The starting design was a 66-residue minibinder whose two helices lay against a largely helical face of the restriction endonuclease R XbaI from Salipiger mucosus. The structures and every effect on binding described here came from computational prediction, with nothing measured.

Target sequence: MAFAALGVSAEDATNIDLHQSISRLVYRHTGTMMEEVARHCLQRAFPGAGRALIPNTVGDSPKKFEIDCLVEDTDAIEIKWRDATTDGDHVRKEAQRVEATRDAGYTPVRLMFFEPKRPSAIRIQKNLAAHYRGVGGSYHKGDDAFRFIREQTGIDLRTILQEQPTVH

Starting binder sequence: MSRKRRRSRREVEELAKELVREFRRRLDRIVENYRRTGDREELERQLDELSDSFIRELFRIFDELR

This is the structural model for those sequences.
Amino acid sequence: MAFAALGVSAEDATNIDLHQSISRLVYRHTGTMMEEVARHCLQRAFPGAGRALIPNTVGDSPKKFEIDCLVEDTDAIEIKWRDATTDGDHVRKEAQRVEATRDAGYTPVRLMFFEPKRPSAIRIQKNLAAHYRGVGGSYHKGDDAFRFIREQTGIDLRTILQEQPTVH
Amino acid sequence: MSRKRRRSRREVEELAKELVREFRRRLDRIVENYRRTGDREELERQLDELSDSFIRELFRIFDELR
């Protein structure tokens, strides 16, 4: 085991793996929860809004794409809370989703409730944003994503979720 | 009671902020409990329960907006 070879005890190696596993699980879970919060905000403003399935008209896998929130059979919204695509295969898959969304007659929209910080993530997201705009969709990141929700729903998630260290 | 309370936007925001602070405290306790027990199934159950509770309470607060 790599940790044992580096002079880390078996107990310390177990503790390191446990902390990393907890962090990933907690971040994934809270990201999923916050995606649900954003969807509920949209559903409150547009009662028929919700998840939808569309055929993959571009490739064979997957056979269908799931849209995170389809609003009034018009805006097909993808919601990302704390994770950004940094993998070229993921970017290609997301471009296929955008094309399939347009083929289904919807307007692709992407909400990124954060700002990518790593250079590779920034380049990838810039290219993805251009693809959204190129097919008549839109791409909103950071404050722009919070503004989108506020403008569509009247709910100011930015203010509600903003942390101050002294109030924890 | 079926009485529906109406609140200003500012009041709703303050209630929601307090709910967020409580959520973070409960999350910290859930993580601490897992560190003591190693029980992954209990961790996931508690995270699901916390998430469901947060969503329900948040939108109950939003239902009070004028």

The binder's second helix ran along the target from Leu25 to Arg44. Its Leu43, Glu44 and Leu47 met target Leu25, its Ser51, Phe54 and Ile55 gathered around Met33, and its Leu58, Phe59 and Phe62 covered Val37, His40, Cys41, Arg44, Ile155 and Ile160. Target His29 hydrogen-bonded to binder Ser51 and the Leu47 backbone, while target Arg44 formed a salt bridge with binder Asp63.

On the first helix, binder Ala16, Lys17 and Val20 surrounded target Ile160, and binder Glu13 sat near target Asp156. Binder Phe23, Leu27, Val31 and Tyr34 continued across the target's Met33, Val26, Ile22 and Leu18.

The first round put R9K on the binder, and predicted binding was flat against the running best. Arg9 had no steady partner, and the lysine only grazed target Gly154. Exchanging one flexible positive side chain for another at the rim apparently mattered little, and Arg9 stayed.

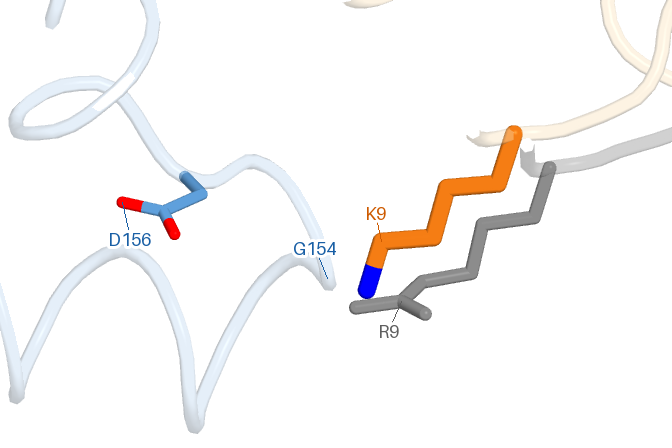
R9K near target Gly154 and Asp156, with the old side chain in gray, the new one in orange and target residues in blue. These views use one predicted model apiece and draw its polar contacts as dashes; only those that persist from model to model count as bonds in the text.

In round two, V31W lowered predicted binding. Binder Val31 had rested against target Ile22, whereas the tryptophan variant could not be placed reliably on the target. A large indole may not fit where a compact valine did, and the substitution was dropped.

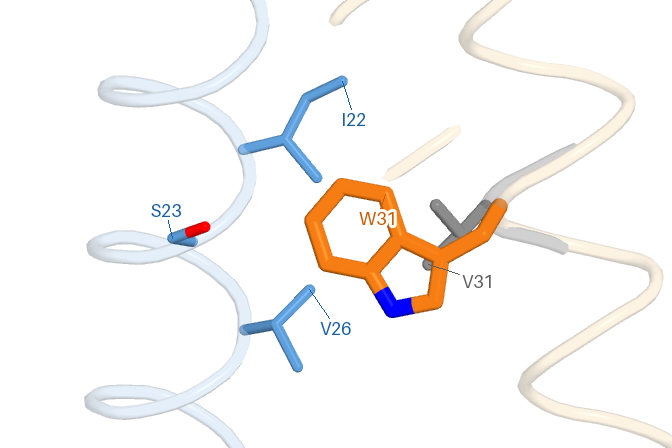
V31W laid onto the earlier design's pose, with target Ile22, Ser23 and Val26.

With F54T in round three, the modelled interaction was undermined. Binder Phe54 had lain against target Met33, whose flexible, sulfur-containing side chain suits an aromatic ring. The smaller, more polar threonine probably could not cover it, although no dependable pose emerged to show this. Phe54 was retained.

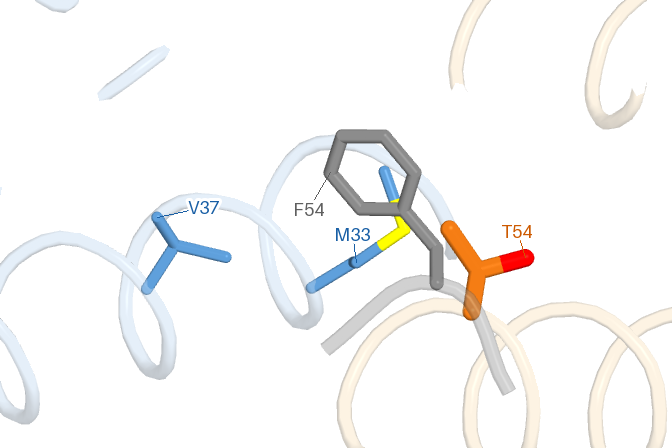
F54T with target Met33 and Val37.

Round four brought F62W, which tended to worsen predicted binding. The binder's tryptophan kept the phenylalanine's contacts with target Ile155 and Ile160 but lost Arg44. Elsewhere, binder Val20 and Phe23 reached target Leu6 and binder Leu43 reached Ile22, while binder Tyr34 left Leu18. The larger ring may have altered how the helices sat, and it was not kept.

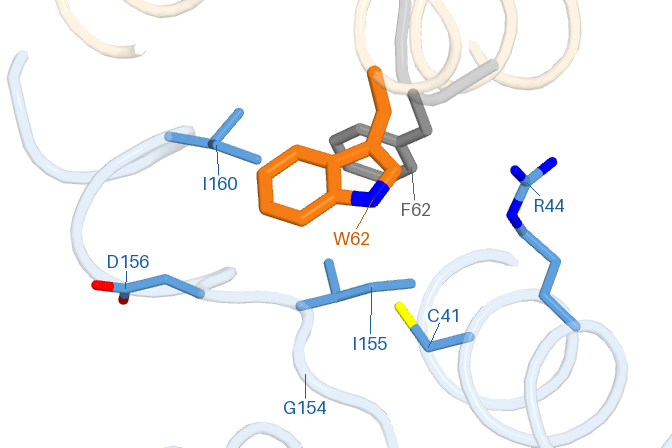
F62W among target Cys41, Arg44, Ile155 and Ile160.

In round five, E13I on the binder sent predicted binding up relative to the running best. Glu13 had placed a negative charge beside target Asp156, and the neutral isoleucine only brushed target Thr159. With so little new contact, relief of repulsion was the likelier explanation. This design became the running best.

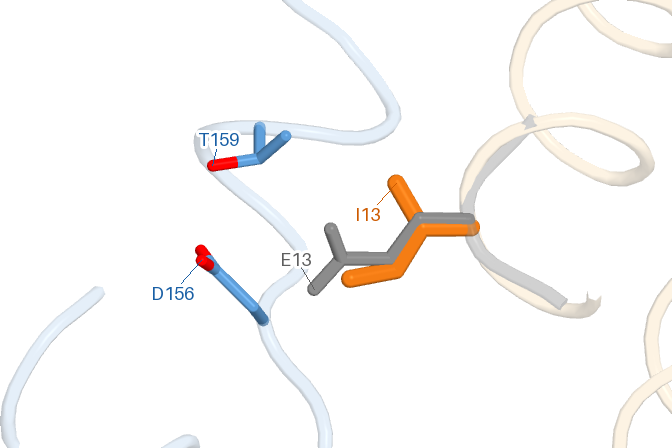
E13I near target Asp156 and Thr159.

F59N, in round six, lowered predicted binding. Binder Phe59 had spanned target Val37, His40 and Cys41, while asparagine reached only His40, touching it and forming a hydrogen bond. That bond apparently did not repay the lost nonpolar coverage, so Phe59 stayed.

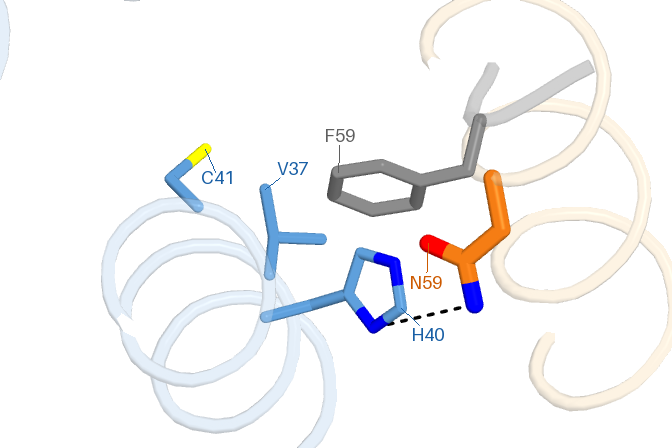
F59N with target Val37, His40 and Cys41.

Round seven repeated F54T, now alongside Ile13, and the computed interaction was severely undermined. In this running best, binder Phe54 touched target Val37 as well as Met33. The threonine variant again had no trustworthy placement and was discarded, strengthening the inference that this patch needed a sizeable hydrophobic partner.

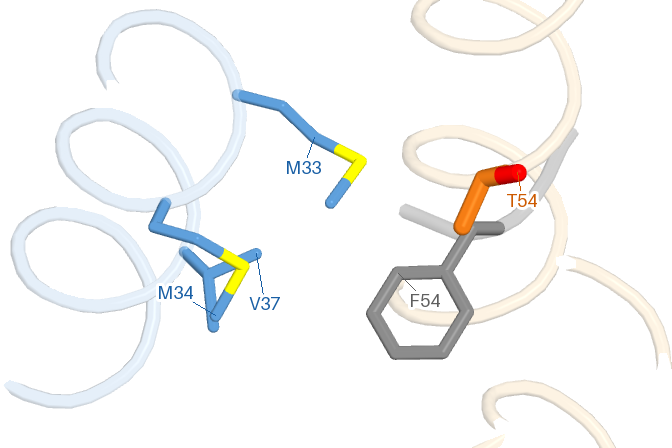
F54T with target Met33, Met34 and Val37.

Next came F59V in round eight, which tended to worsen modelled binding. The binder's valine kept target His40 but fell short of Val37 and Cys41. Binder Leu65 came against target Arg44, while the salt bridge from binder Asp63 to that arginine disappeared. Valine seemed to lack the ring's reach in this setting and was not adopted.

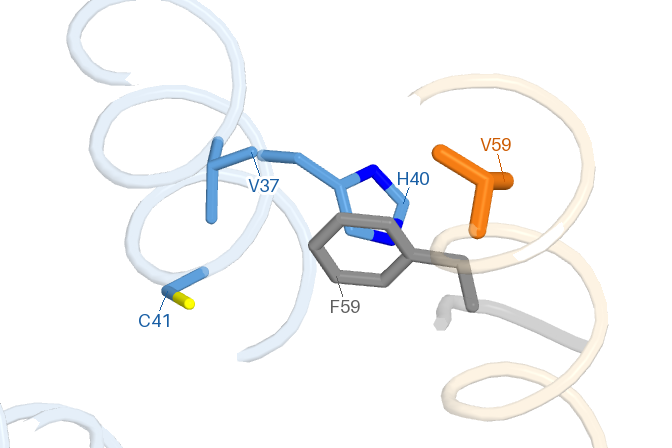
F59V beside target Val37, His40 and Cys41.

Round nine placed K17R on the binder, and predicted binding rose. Lys17 had leaned on target Thr159 and Ile160. Arginine kept the Ile160 contact and hydrogen-bonded to the backbone of target Thr159 and Gln162. Since the charge was unchanged, the gain probably came from the guanidinium group's ability to bridge backbone carbonyls where the target's helix ended. Arg17 joined Ile13 in the running best.

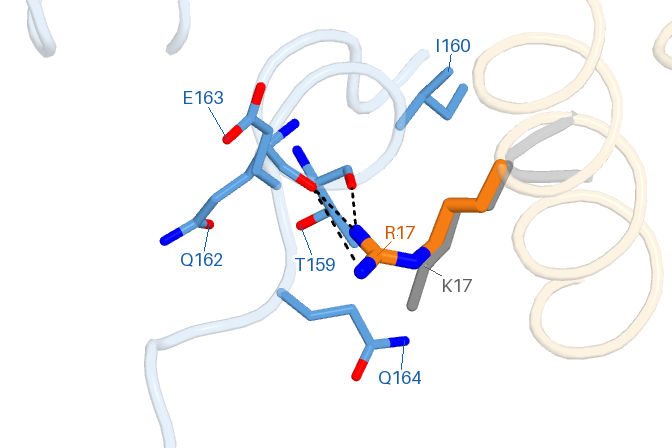
K17R with target Thr159, Ile160 and Gln162.

In round ten, F59V was tried with Arg17 present and kept predicted binding steady. Binder Phe59 had touched target Val37, His40, Cys41 and Arg44, and valine retained only His40. Binder Phe62 picked up Cys41 and the Leu65 backbone bonded to Arg44, though binder Leu47 and Ser51 lost their hydrogen bonds to target His29. Neighbors may have compensated, suggesting that the ring's value depended on context. Phe59 remained.

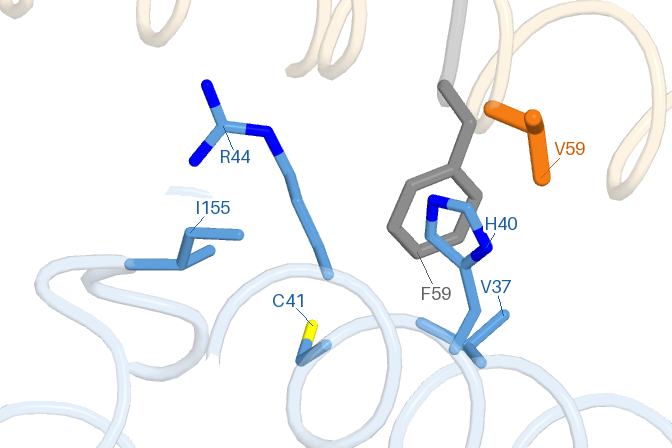
F59V with target Val37, His40, Cys41 and Arg44.

Because of S51A in round eleven, the predicted interaction was weakened. The binder's alanine still touched target Met33 but lacked the hydroxyl that had bonded to His29, and the bond from the binder's Leu47 backbone to His29 went too. Leaving the histidine without these partners may have been the cost, although the previous round had lost the same bonds without a net penalty. Ser51 was kept.

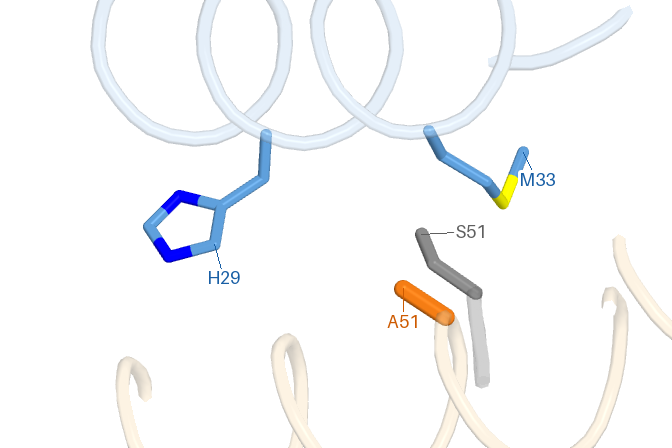
S51A with target His29 and Met33.

Round twelve turned to F54Y, which worsened predicted binding sharply. Binder Phe54 had covered target Met33 and Val37, and adding just a hydroxyl left the binder without a credible pose. Taken with the threonine results, this suggested a snug, nonpolar site that suited neither shrinkage nor a polar tip. Tyrosine was rejected.

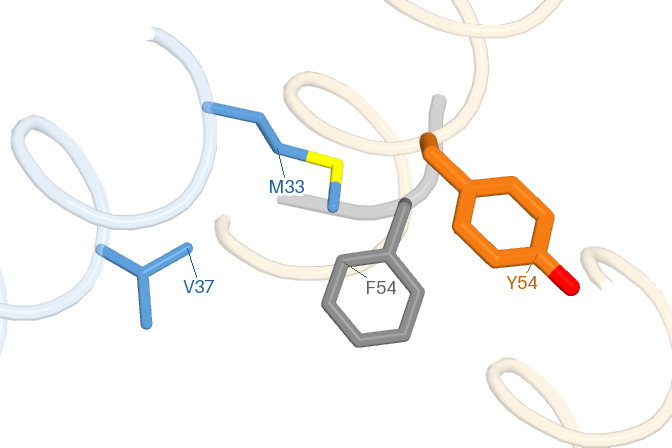
F54Y with target Met33 and Val37.

With L47G on the binder in round thirteen, predicted binding fell far below the running best. Leu47 had nestled against target Leu25 and His29, which glycine scarcely reached. The binder shifted, and its Leu27 lost target Val26. Removing the side chain probably took away an anchor, and glycine can also loosen a helix. Leu47 stayed.

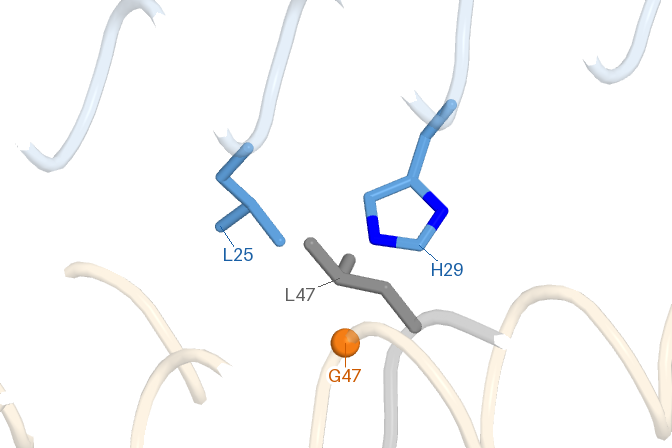
L47G with target Leu25 and His29.

In round fourteen, F62M lowered predicted binding greatly and was discarded. Methionine kept target Ile155 and Ile160, but both the side-chain contact and the backbone hydrogen bond to Arg44 vanished. Binder Ile13 settled against target Thr159, yet binder Arg9 lost its bond to the Gly154 backbone, and binder Arg17 lost its Thr159 bond and Ile160 contact. Since tryptophan had also given up Arg44, phenylalanine's particular shape seemed to hold this end in register.

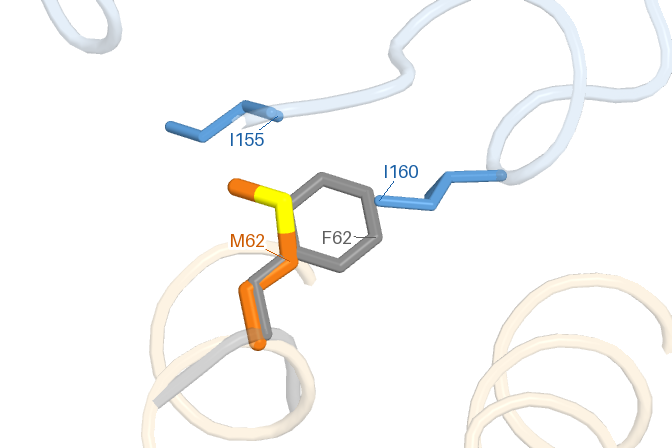
F62M with target Ile155 and Ile160, the old binder laid onto the new pose.

Owing to V31Y in round fifteen, the modelled interaction was badly undermined. Binder Val31 had made only light contact with target Ile22 and Val26, and the tyrosine variant found no convincing position. As with tryptophan, lack of room for a large ring was a plausible cause. Val31 was retained.

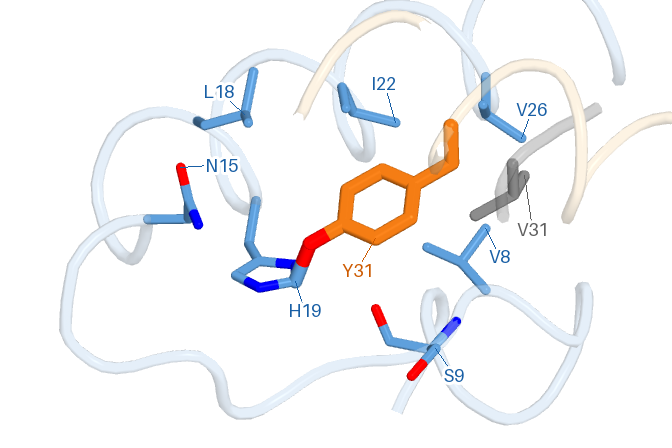
V31Y with target Leu18, Ile22 and Val26.

Round sixteen introduced I55K, which tended to improve predicted binding. The binder's lysine preserved the isoleucine's contacts with target Met33 and Glu36 and added a salt bridge to Glu36. Its hydrocarbon stem and charged tip plausibly suited this boundary between nonpolar and acidic surface. Binder Phe23 also gained target Thr30 and binder Phe62 gained Cys41, while binder Leu47 and Ser51 lost their His29 hydrogen bonds. Lys55 was carried into the running best.

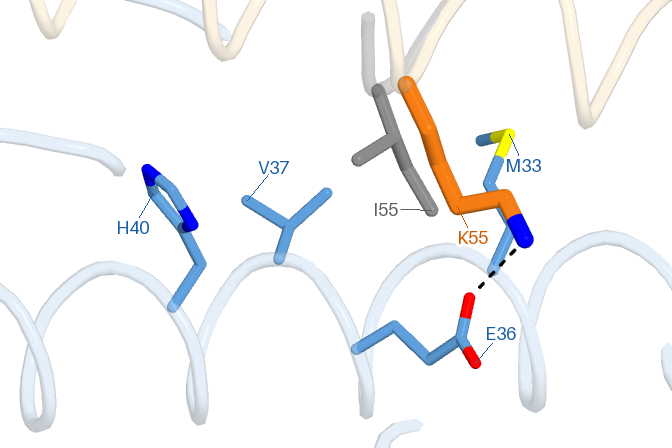
I55K with target Met33, Glu36, Val37 and His40.

Y34F on the binder, in round seventeen, left predicted binding level. Tyr34 had touched target Ile22, and phenylalanine touched both Ile22 and Leu18. The hydroxyl appeared dispensable, but the added contact brought no clear benefit, so Tyr34 stayed.

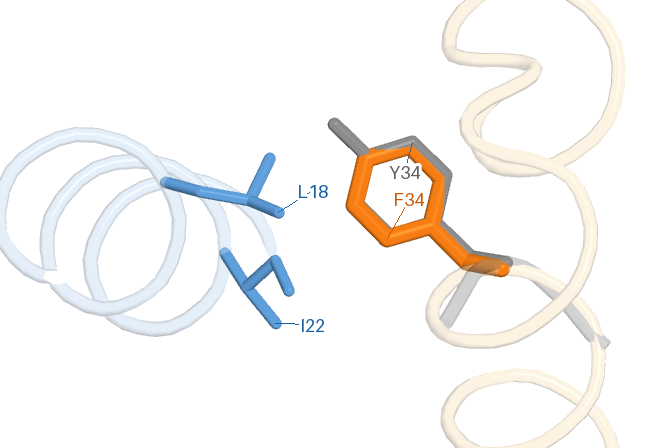
Y34F with target Leu18 and Ile22.

In round eighteen, L58F lowered predicted binding. The binder's phenylalanine kept the leucine's contact with target Val37 and extended to Leu157 and Ile160, but binder Phe62 lost target Cys41 and binder Leu43 lost Leu25. The extra bulk may have disturbed the fit elsewhere, and Leu58 was kept.

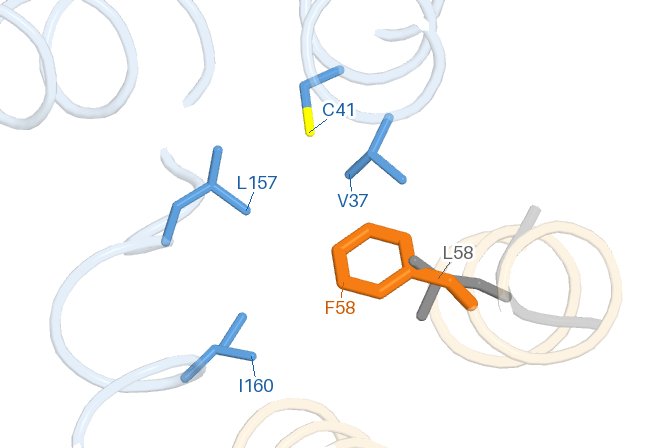
L58F with target Val37, Cys41, Leu157 and Ile160.

The best design overall was the one from round sixteen, carrying E13I+K17R+I55K. It was predicted to bind far better than the start, and its interface was modelled with confidence.

Final binder sequence: MSRKRRRSRREVIELARELVREFRRRLDRIVENYRRTGDREELERQLDELSDSFKRELFRIFDELR

In this complex, binder Asp48 hydrogen-bonded to target His29 and binder Arg9 to the Gly154 backbone. Binder Arg24 formed a salt bridge with target Glu163 and a hydrogen bond to the Leu161 backbone.

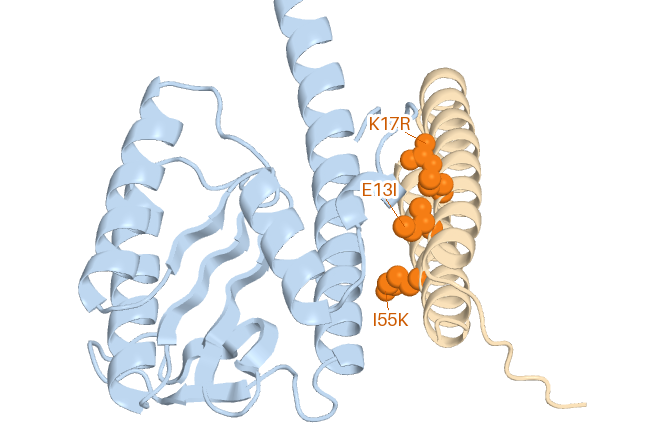
The whole final complex, with the target in pale blue, the binder in pale orange and the side chains that differ from the start as orange spheres.

The predictions favored a closely fitted hydrophobic core along the second helix. Binder Leu47 against target Leu25 and His29, Phe54 against Met33, and Phe62 between Arg44, Ile155 and Ile160 carried the interface, and every replacement tried for them was predicted to weaken binding. Leucine at binder position 58 suited target Val37, and serine was preferred to alanine at 51, although its bond to His29 was not essential. Phenylalanine was the safer choice at 59, where valine was tolerated in one setting, while either tyrosine or phenylalanine served at 34.

Around that core, the predictions favored matching the target's charges and exposed backbone: a neutral side chain at binder position 13 near target Asp156, arginine at 17 for the backbone of Thr159 and Gln162, and lysine at 55 for Glu36. They argued against an acid facing Asp156, a hydroxyl-bearing residue at binder position 54, glycine at 47, and larger aromatic side chains at 31, 58 or 62, even where these reached additional target residues.